Student: The target is adrenodoxin-like protein: MKEVTLHFFDKDSNKITVQATVGLSILEIARKFHIPIEGACEGALACSTCHIILEQETYAKLSKPSSEEDDMLDLAFGLTSTSRLGCQVIVTPELNNAIIKLPRCTRNMLI

The starting antibody Fv, with heavy (HC) and light (LC) chains each numbered sequentially, is: VH: EVQLVESGGGLVKPGGSLRLSCAASGFTLSDARSNWVRQAPGKGLEWVGRIRRRPRSQPTDYAAPVKGRFTISRDDSKNTLYLQMNSLKSEDTAVYYCTTIVDDIETEERKDYWGQGTLVTVSS VL: QSVLTQPPSVSGAPGQRVTISCTGSSSFNFGRNILYWYQQLPGTAPKLIIYGANIRPSGVPDRFSASKSGPSASLAITGLQAEDEADYYCQSLPIGRNRPSVFGTGTKVTVL

Structure prediction before any mutation:
Amino acid sequence: MKEVTLHFFDKDSNKITVQATVGLSILEIARKFHIPIEGACEGALACSTCHIILEQETYAKLSKPSSEEDDMLDLAFGLTSTSRLGCQVIVTPELNNAIIKLPRCTRNMLI
Amino acid sequence: EVQLVESGGGLVKPGGSLRLSCAASGFTLSDARSNWVRQAPGKGLEWVGRIRRRPRSQPTDYAAPVKGRFTISRDDSKNTLYLQMNSLKSEDTAVYYCTTIVDDIETEERKDYWGQGTLVTVSS
Amino acid sequence: QSVLTQPPSVSGAPGQRVTISCTGSSSFNFGRNILYWYQQLPGTAPKLIIYGANIRPSGVPDRFSASKSGPSASLAITGLQAEDEADYYCQSLPIGRNRPSVFGTGTKVTVL
């Protein structure tokens, strides 16, 4: 499977459905389709502004976050038990039809 | 309306133990980053340790002088933060503050809250 | 073990500008650590006055500002007023686990 369907919900609950290339990060997919993820550090794992919120079933299919991702997520506004950093989540075939929610706001605490 | 209230301070002999409590009201403590900070009389602020928010793995971190002797925990059913202090030394004498950093999503502000502090005196 | 060094005291007349430095070792980098500034009025708990690069919580006057670069940070108070007489602390908060947070050594601001 070379592409999967992803359903993004922005901060106002507007749905944006895209065909996402397997192997790209969620941040890269968002950039390609102009989905409004801040991503201030451009995937360098130096900010929490690519914060995304997943459903529990989707979250359970992902590899566990690295300690570095966990530490950065601790700084995120609106952190949930299914939060990830979109630059660290790689699209796999198992994510087909996954729902990805954007948080209401983000803030880069390092700048 | 937000309040942090420390309790459990007092006089203790060297080698003794003490448990401090910090009762929170007006917000959910497990959603916030929580710290203990101490200030010896007439001295500056010293970070003691922290406990992370519940949605993450729960690592605690401690300052070197207290590591291995102090333990931070949180009881979510009581909305209360604890500091267990063992093997107390005279240099642990200080006012102990619990403090939290809370992100208010609606105002998009980071806010701090501090209790008024509780005095711990370690003396023979 | 990190140390953030501040001058022990600074002073200024009402209306003047004072600055408070906060300096780590040459290997320290505020680009990799969160910066907080606290004001502690006599007999009270500290209060956060600056976070991030230069963000003031609600209620903090705009005469307080801050900057950071490499191993150094600075708090500036312009239009110095009598109520600004207090102790001021910087704090670094590293992102990673097993890295302690550190308060600066503290600076007493005296209004002449």

Tutor: All structures and binding changes here come from a model's prediction of each variant's interface, not from measurement.

Student: What happens with HC R52E, D103N and I105L together?

Tutor: HC R52 forms a salt bridge with target D71 and rests against D74. HC D103 and I105 touch target F77, with I105 also reaching target G78 and R104. The combination is predicted to be harmful, so the starting design stays. The variant cannot be placed reliably, leaving its contacts unknown. A glutamate beside target aspartates may be repelled, but no edit is isolated.

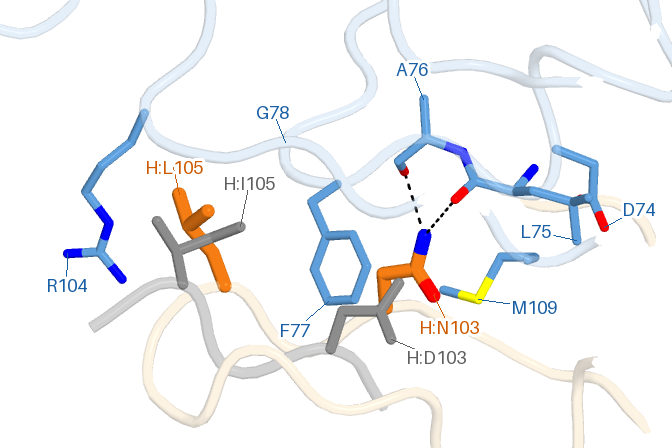
HC D103N and I105L near target F77, G78 and R104, with old side chains gray, new ones orange and target residues blue. Only one of the repeated predictions is pictured each time, with dashes for its possible hydrogen bonds; the text goes by what most predictions agree on, which may be fewer bonds.

Student: What about HC P55Y?

Tutor: HC P55 has no stable contact with the target. This edit is predicted to be very helpful and gives the best design so far. The tyrosine lies against target S81, while HC S57 gains hydrogen bonds and LC R97 a salt bridge to target D70. The ring probably adds contact surface and helps seat its loop.

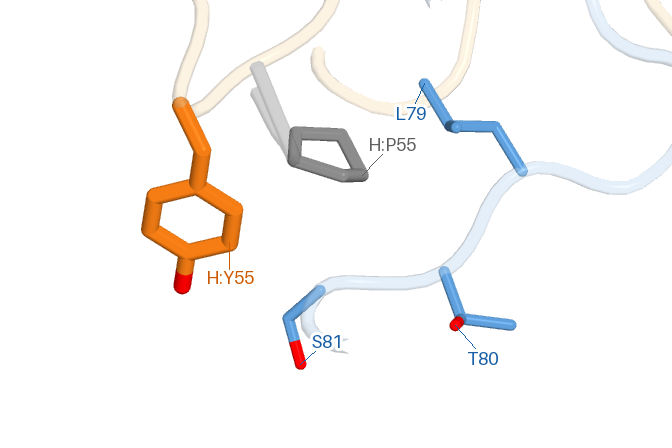
HC P55Y beside target L79, T80 and S81.

Student: With that tyrosine kept, what does HC R53Y do?

Tutor: HC R53 hydrogen-bonds to the backbone of target L73, D74 and A76, pairs with D74's charge and touches L79. Replacing it is predicted to be very harmful. The tyrosine contacts target L79 and T80 instead, and likely cannot reproduce the way arginine donates hydrogen bonds to several backbone carbonyls at once.

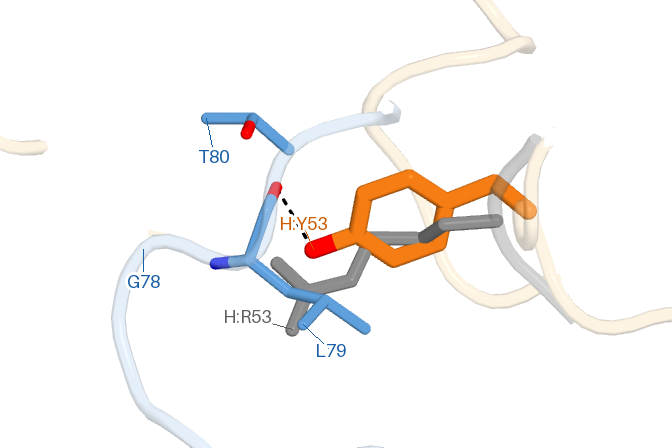
HC R53Y near target G78, L79 and T80, with the old binder overlaid on the new pose.

Student: And LC G96P?

Tutor: LC G96 only grazes target D71. The prediction is that proline is very harmful here. Its own contact is just as faint, but neighbouring salt bridges rearrange and HC S57 loses its backbone hydrogen bond to target D70. Proline may force a loop shape that disturbs this acidic patch.

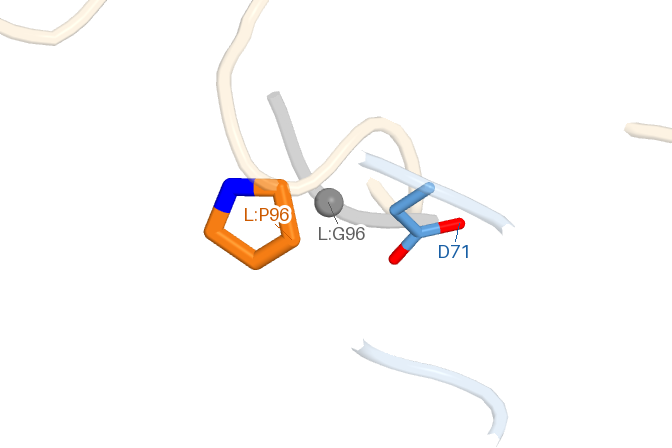
LC G96P beside target D71.

Student: How do LC I34M, A53N and I95L fare?

Tutor: LC I34 touches target L75 and M109, LC A53 meets target I111, and LC I95 sits against target M72, L75 and L110. Together the edits are predicted to be very harmful. LC N53 adds a hydrogen bond to target I111's backbone, but LC L95 loses target M72. A poorer hydrophobic fit is plausible, though the blame cannot be assigned to one edit.

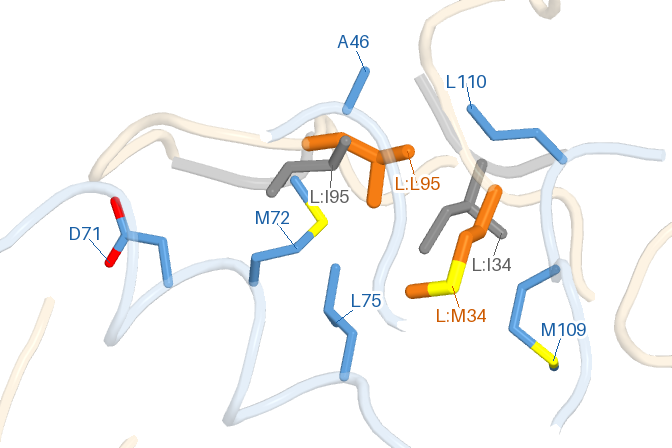
LC I95L and I34M among target M72, L75, M109 and L110.

Student: What if the edit is HC Y55S?

Tutor: HC Y55 lies against target S81. Serine is predicted to be very harmful, so tyrosine stays. The small side chain makes no lasting contact, and HC S57 loses its hydrogen bonds to target D70. This suggests the earlier gain depends on tyrosine's bulk, beyond simply removing proline.

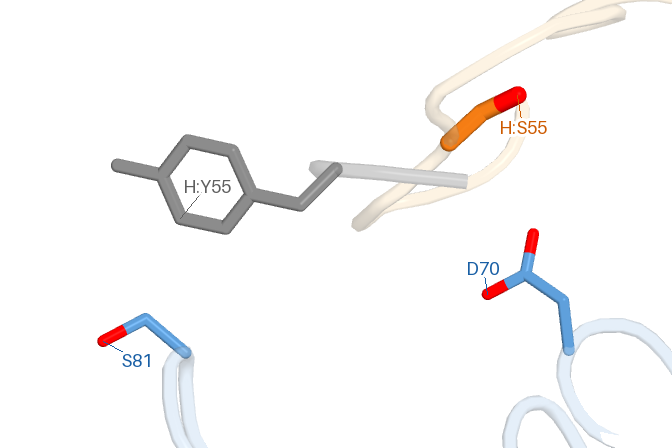
HC Y55S near target D70 and S81.

Student: What does HC I101E change?

Tutor: HC I101 makes no consistent target contact. The edit is predicted to be helpful and joins HC Y55 in the best design so far. The glutamate merely brushes target M109, so the contacts do not explain the gain.

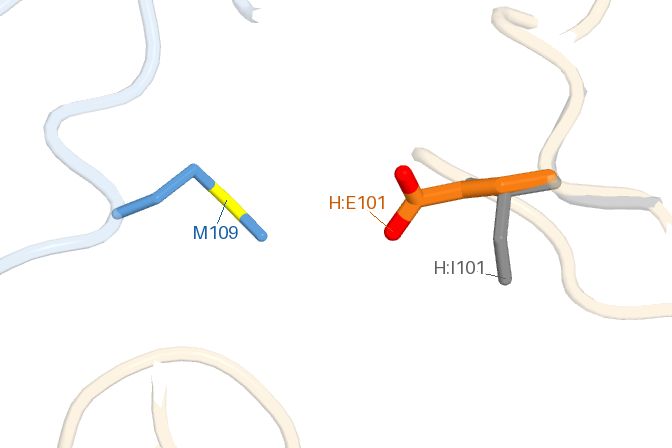
HC I101E near target M109.

Student: How about HC R53E with LC Y36F and I95T?

Tutor: HC R53 holds the target backbone around D74, LC Y36 touches target M109, and LC I95 meets target M72, L75 and L110. This variant is predicted to be very harmful. HC E53 keeps only target L79, LC F36 loses its contact, and LC T95 loses target M72. Reversing the charge near target D74 is a likely cause, but the LC edits may contribute.

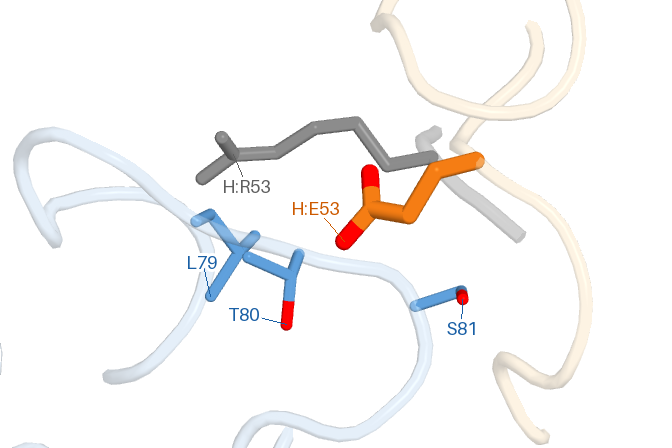
HC R53E near target L79, T80 and S81, with the old binder overlaid on the new pose.

Student: What comes of HC R52F?

Tutor: In the best design so far, HC R52 touches target D74 and forms a salt bridge with it. The swap is predicted to be harmful. Phenylalanine still touches target D74 but cannot pair with its charge, a loss that apparently goes uncompensated in this variant.

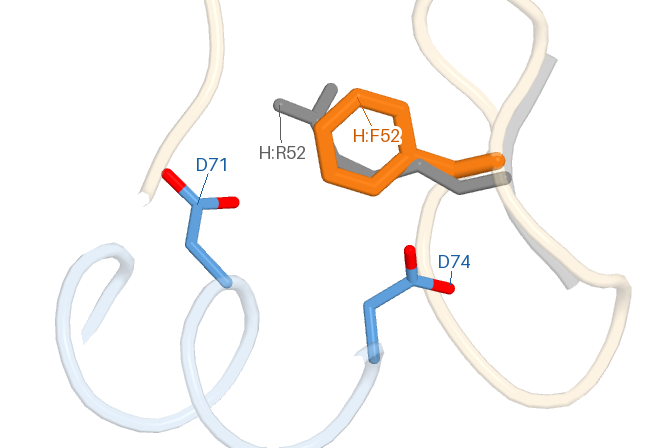
HC R52F beside target D71 and D74.

Student: And HC R110W?

Tutor: HC R110 hydrogen-bonds to the backbone of target L75 and A76 and touches M109. Tryptophan is predicted to be harmless, with essentially no change, so the best design so far keeps arginine. The ring lies against target L75, F77 and M109, perhaps trading hydrogen bonds for hydrophobic contact of similar worth.

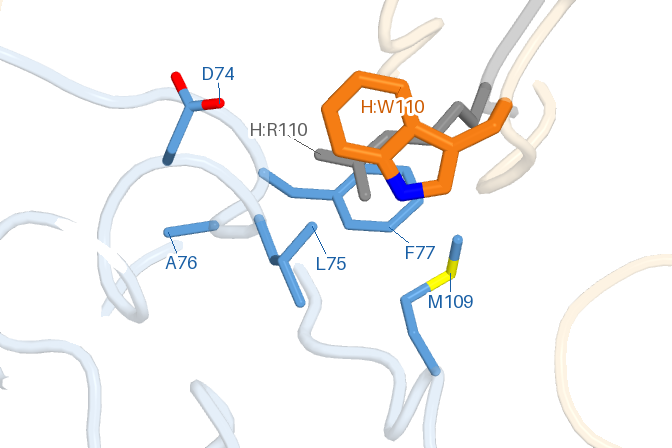
HC R110W among target L75, A76, F77 and M109.

Student: What about combining HC R52F, R110W and D112N?

Tutor: HC R52 pairs with target D74, HC R110 contacts target L75, A76 and M109, and HC D112 has no regular target partner. The set is predicted to be helpful, and all three edits enter the best design so far. HC F52 now touches target D71 as well as D74, HC W110 covers target L75, F77 and M109, and HC N112 still lacks a stable contact. HC R53 loses its salt bridge but keeps hydrogen bonds to target D74 and A76.

Neither aromatic edit helps alone, so they may cooperate, or removing the charge at HC 112 may matter indirectly. These variants cannot separate the two explanations.

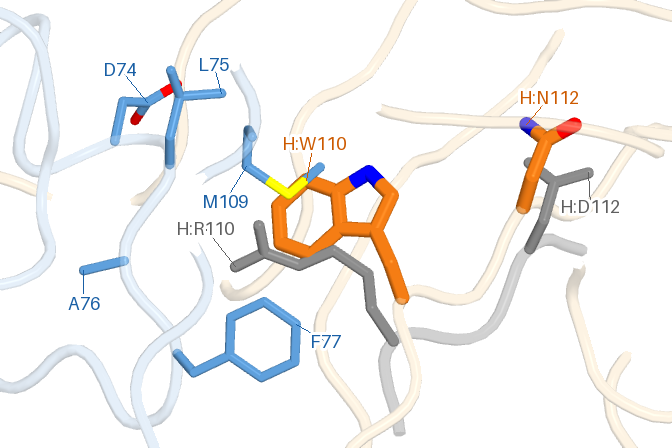
HC R110W and D112N with target L75, F77 and M109.

Student: From there, what do HC R33A, E106D and E109I do?

Tutor: HC R33 forms a salt bridge with target D74 and touches L75, HC E106 pairs with target R104, and HC E109 skims target F77. These edits are predicted to be very harmful as a group. Both salt bridges disappear, and the new side chains hardly reach the target. Losing those pairs is the likely cost, though their shares are unknown. Aspartate keeps glutamate's charge but seems too short here.

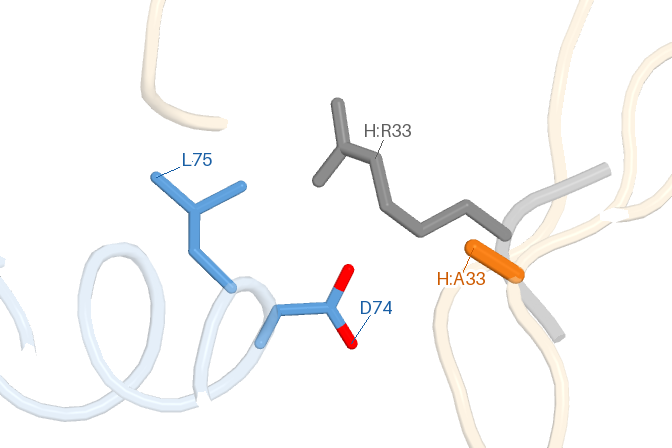
HC R33A beside target D74 and L75.

Student: How does LC R97K compare?

Tutor: LC R97 rests against target S67 and D71, holding D71 through a salt bridge and a backbone hydrogen bond. Lysine is predicted to be harmful. It makes only glancing contact with target D71, suggesting that arginine's reach and broad, flat tip matter beyond its charge.

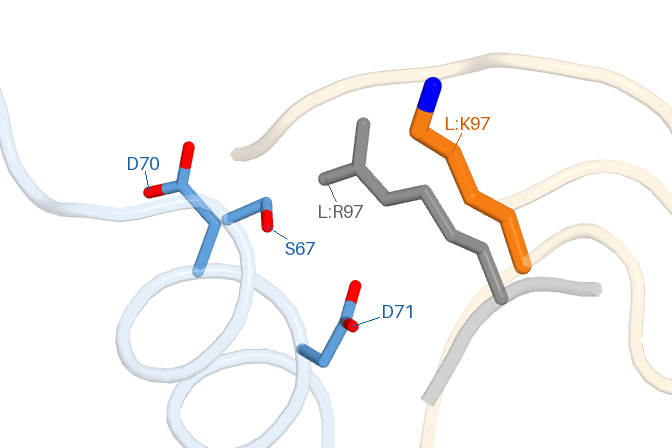
LC R97K near target S67, D70 and D71.

Student: And LC G31F, I34Y and R97M?

Tutor: LC G31 grazes target L110, LC I34 touches target L75 and M109, and LC R97 engages target S67 and D71. The result is predicted to be very harmful. LC F31 adds little contact, LC Y34 also reaches target L110, and LC M97 keeps only the backbone hydrogen bond to target D71. Meanwhile LC I95 loses target L75. The missing salt bridge, crowding by the rings, or both could be responsible.

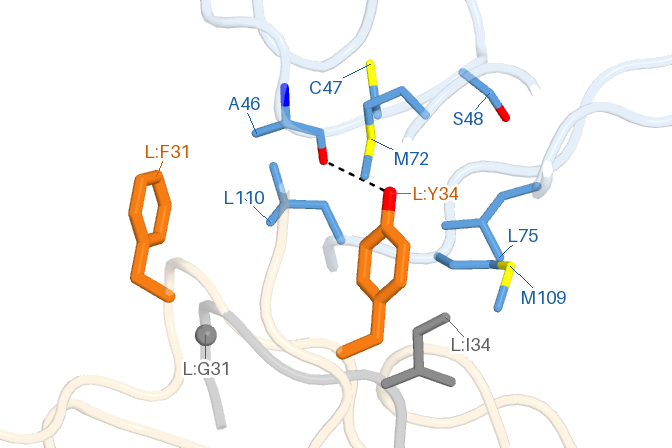
LC I34Y and G31F near target L75, M109 and L110.

Student: Which design is best overall?

Tutor: It carries HC R52F, P55Y, I101E, R110W and D112N, with the LC unchanged. Its interface is confidently modelled, and its predicted binding is far better than the starting design's.

Its sequence is: VH: EVQLVESGGGLVKPGGSLRLSCAASGFTLSDARSNWVRQAPGKGLEWVGRIFRRYRSQPTDYAAPVKGRFTISRDDSKNTLYLQMNSLKSEDTAVYYCTTEVDDIETEEWKNYWGQGTLVTVSS VL: QSVLTQPPSVSGAPGQRVTISCTGSSSFNFGRNILYWYQQLPGTAPKLIIYGANIRPSGVPDRFSASKSGPSASLAITGLQAEDEADYYCQSLPIGRNRPSVFGTGTKVTVL

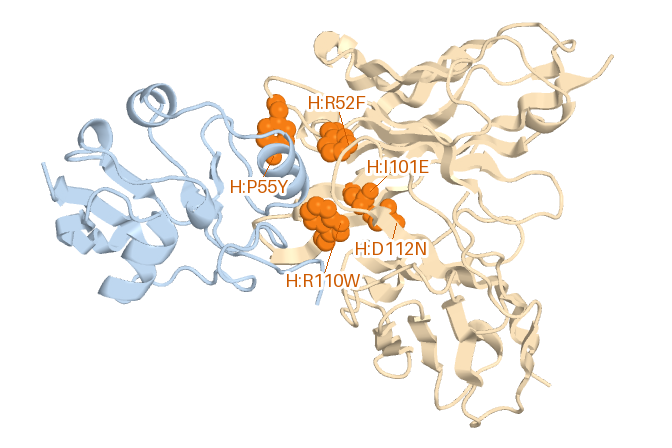
The final complex, with the target pale blue, the binder pale orange and side chains that differ from the start as orange spheres.

Student: What does this target want from a binder?

Tutor: The predictions favor arginines facing the target's acidic helix: HC R33 at D74, HC R56 at D70 and LC R97 at D71, with HC R53 holding the backbone of target D74 and A76. Glutamate at HC 106 supplies the charge and length to reach target R104.

They also favor hydrophobic cover for target M72, L75, F77, M109 and L110, provided by LC I34, LC I95 and HC W110. Tyrosine at HC 55, which ends up against target L73 and L79, brings the clearest single gain, while HC E101 helps for unclear reasons. HC F52 and W110 improve the prediction only in the variant that combines them with HC N112.

The predictions argue against replacing HC R53, shrinking HC Y55, putting proline at LC 96 or treating lysine as equivalent to LC R97. Changes to HC R33, HC E106 and the two LC isoleucines also look risky, although that evidence comes only from combined edits.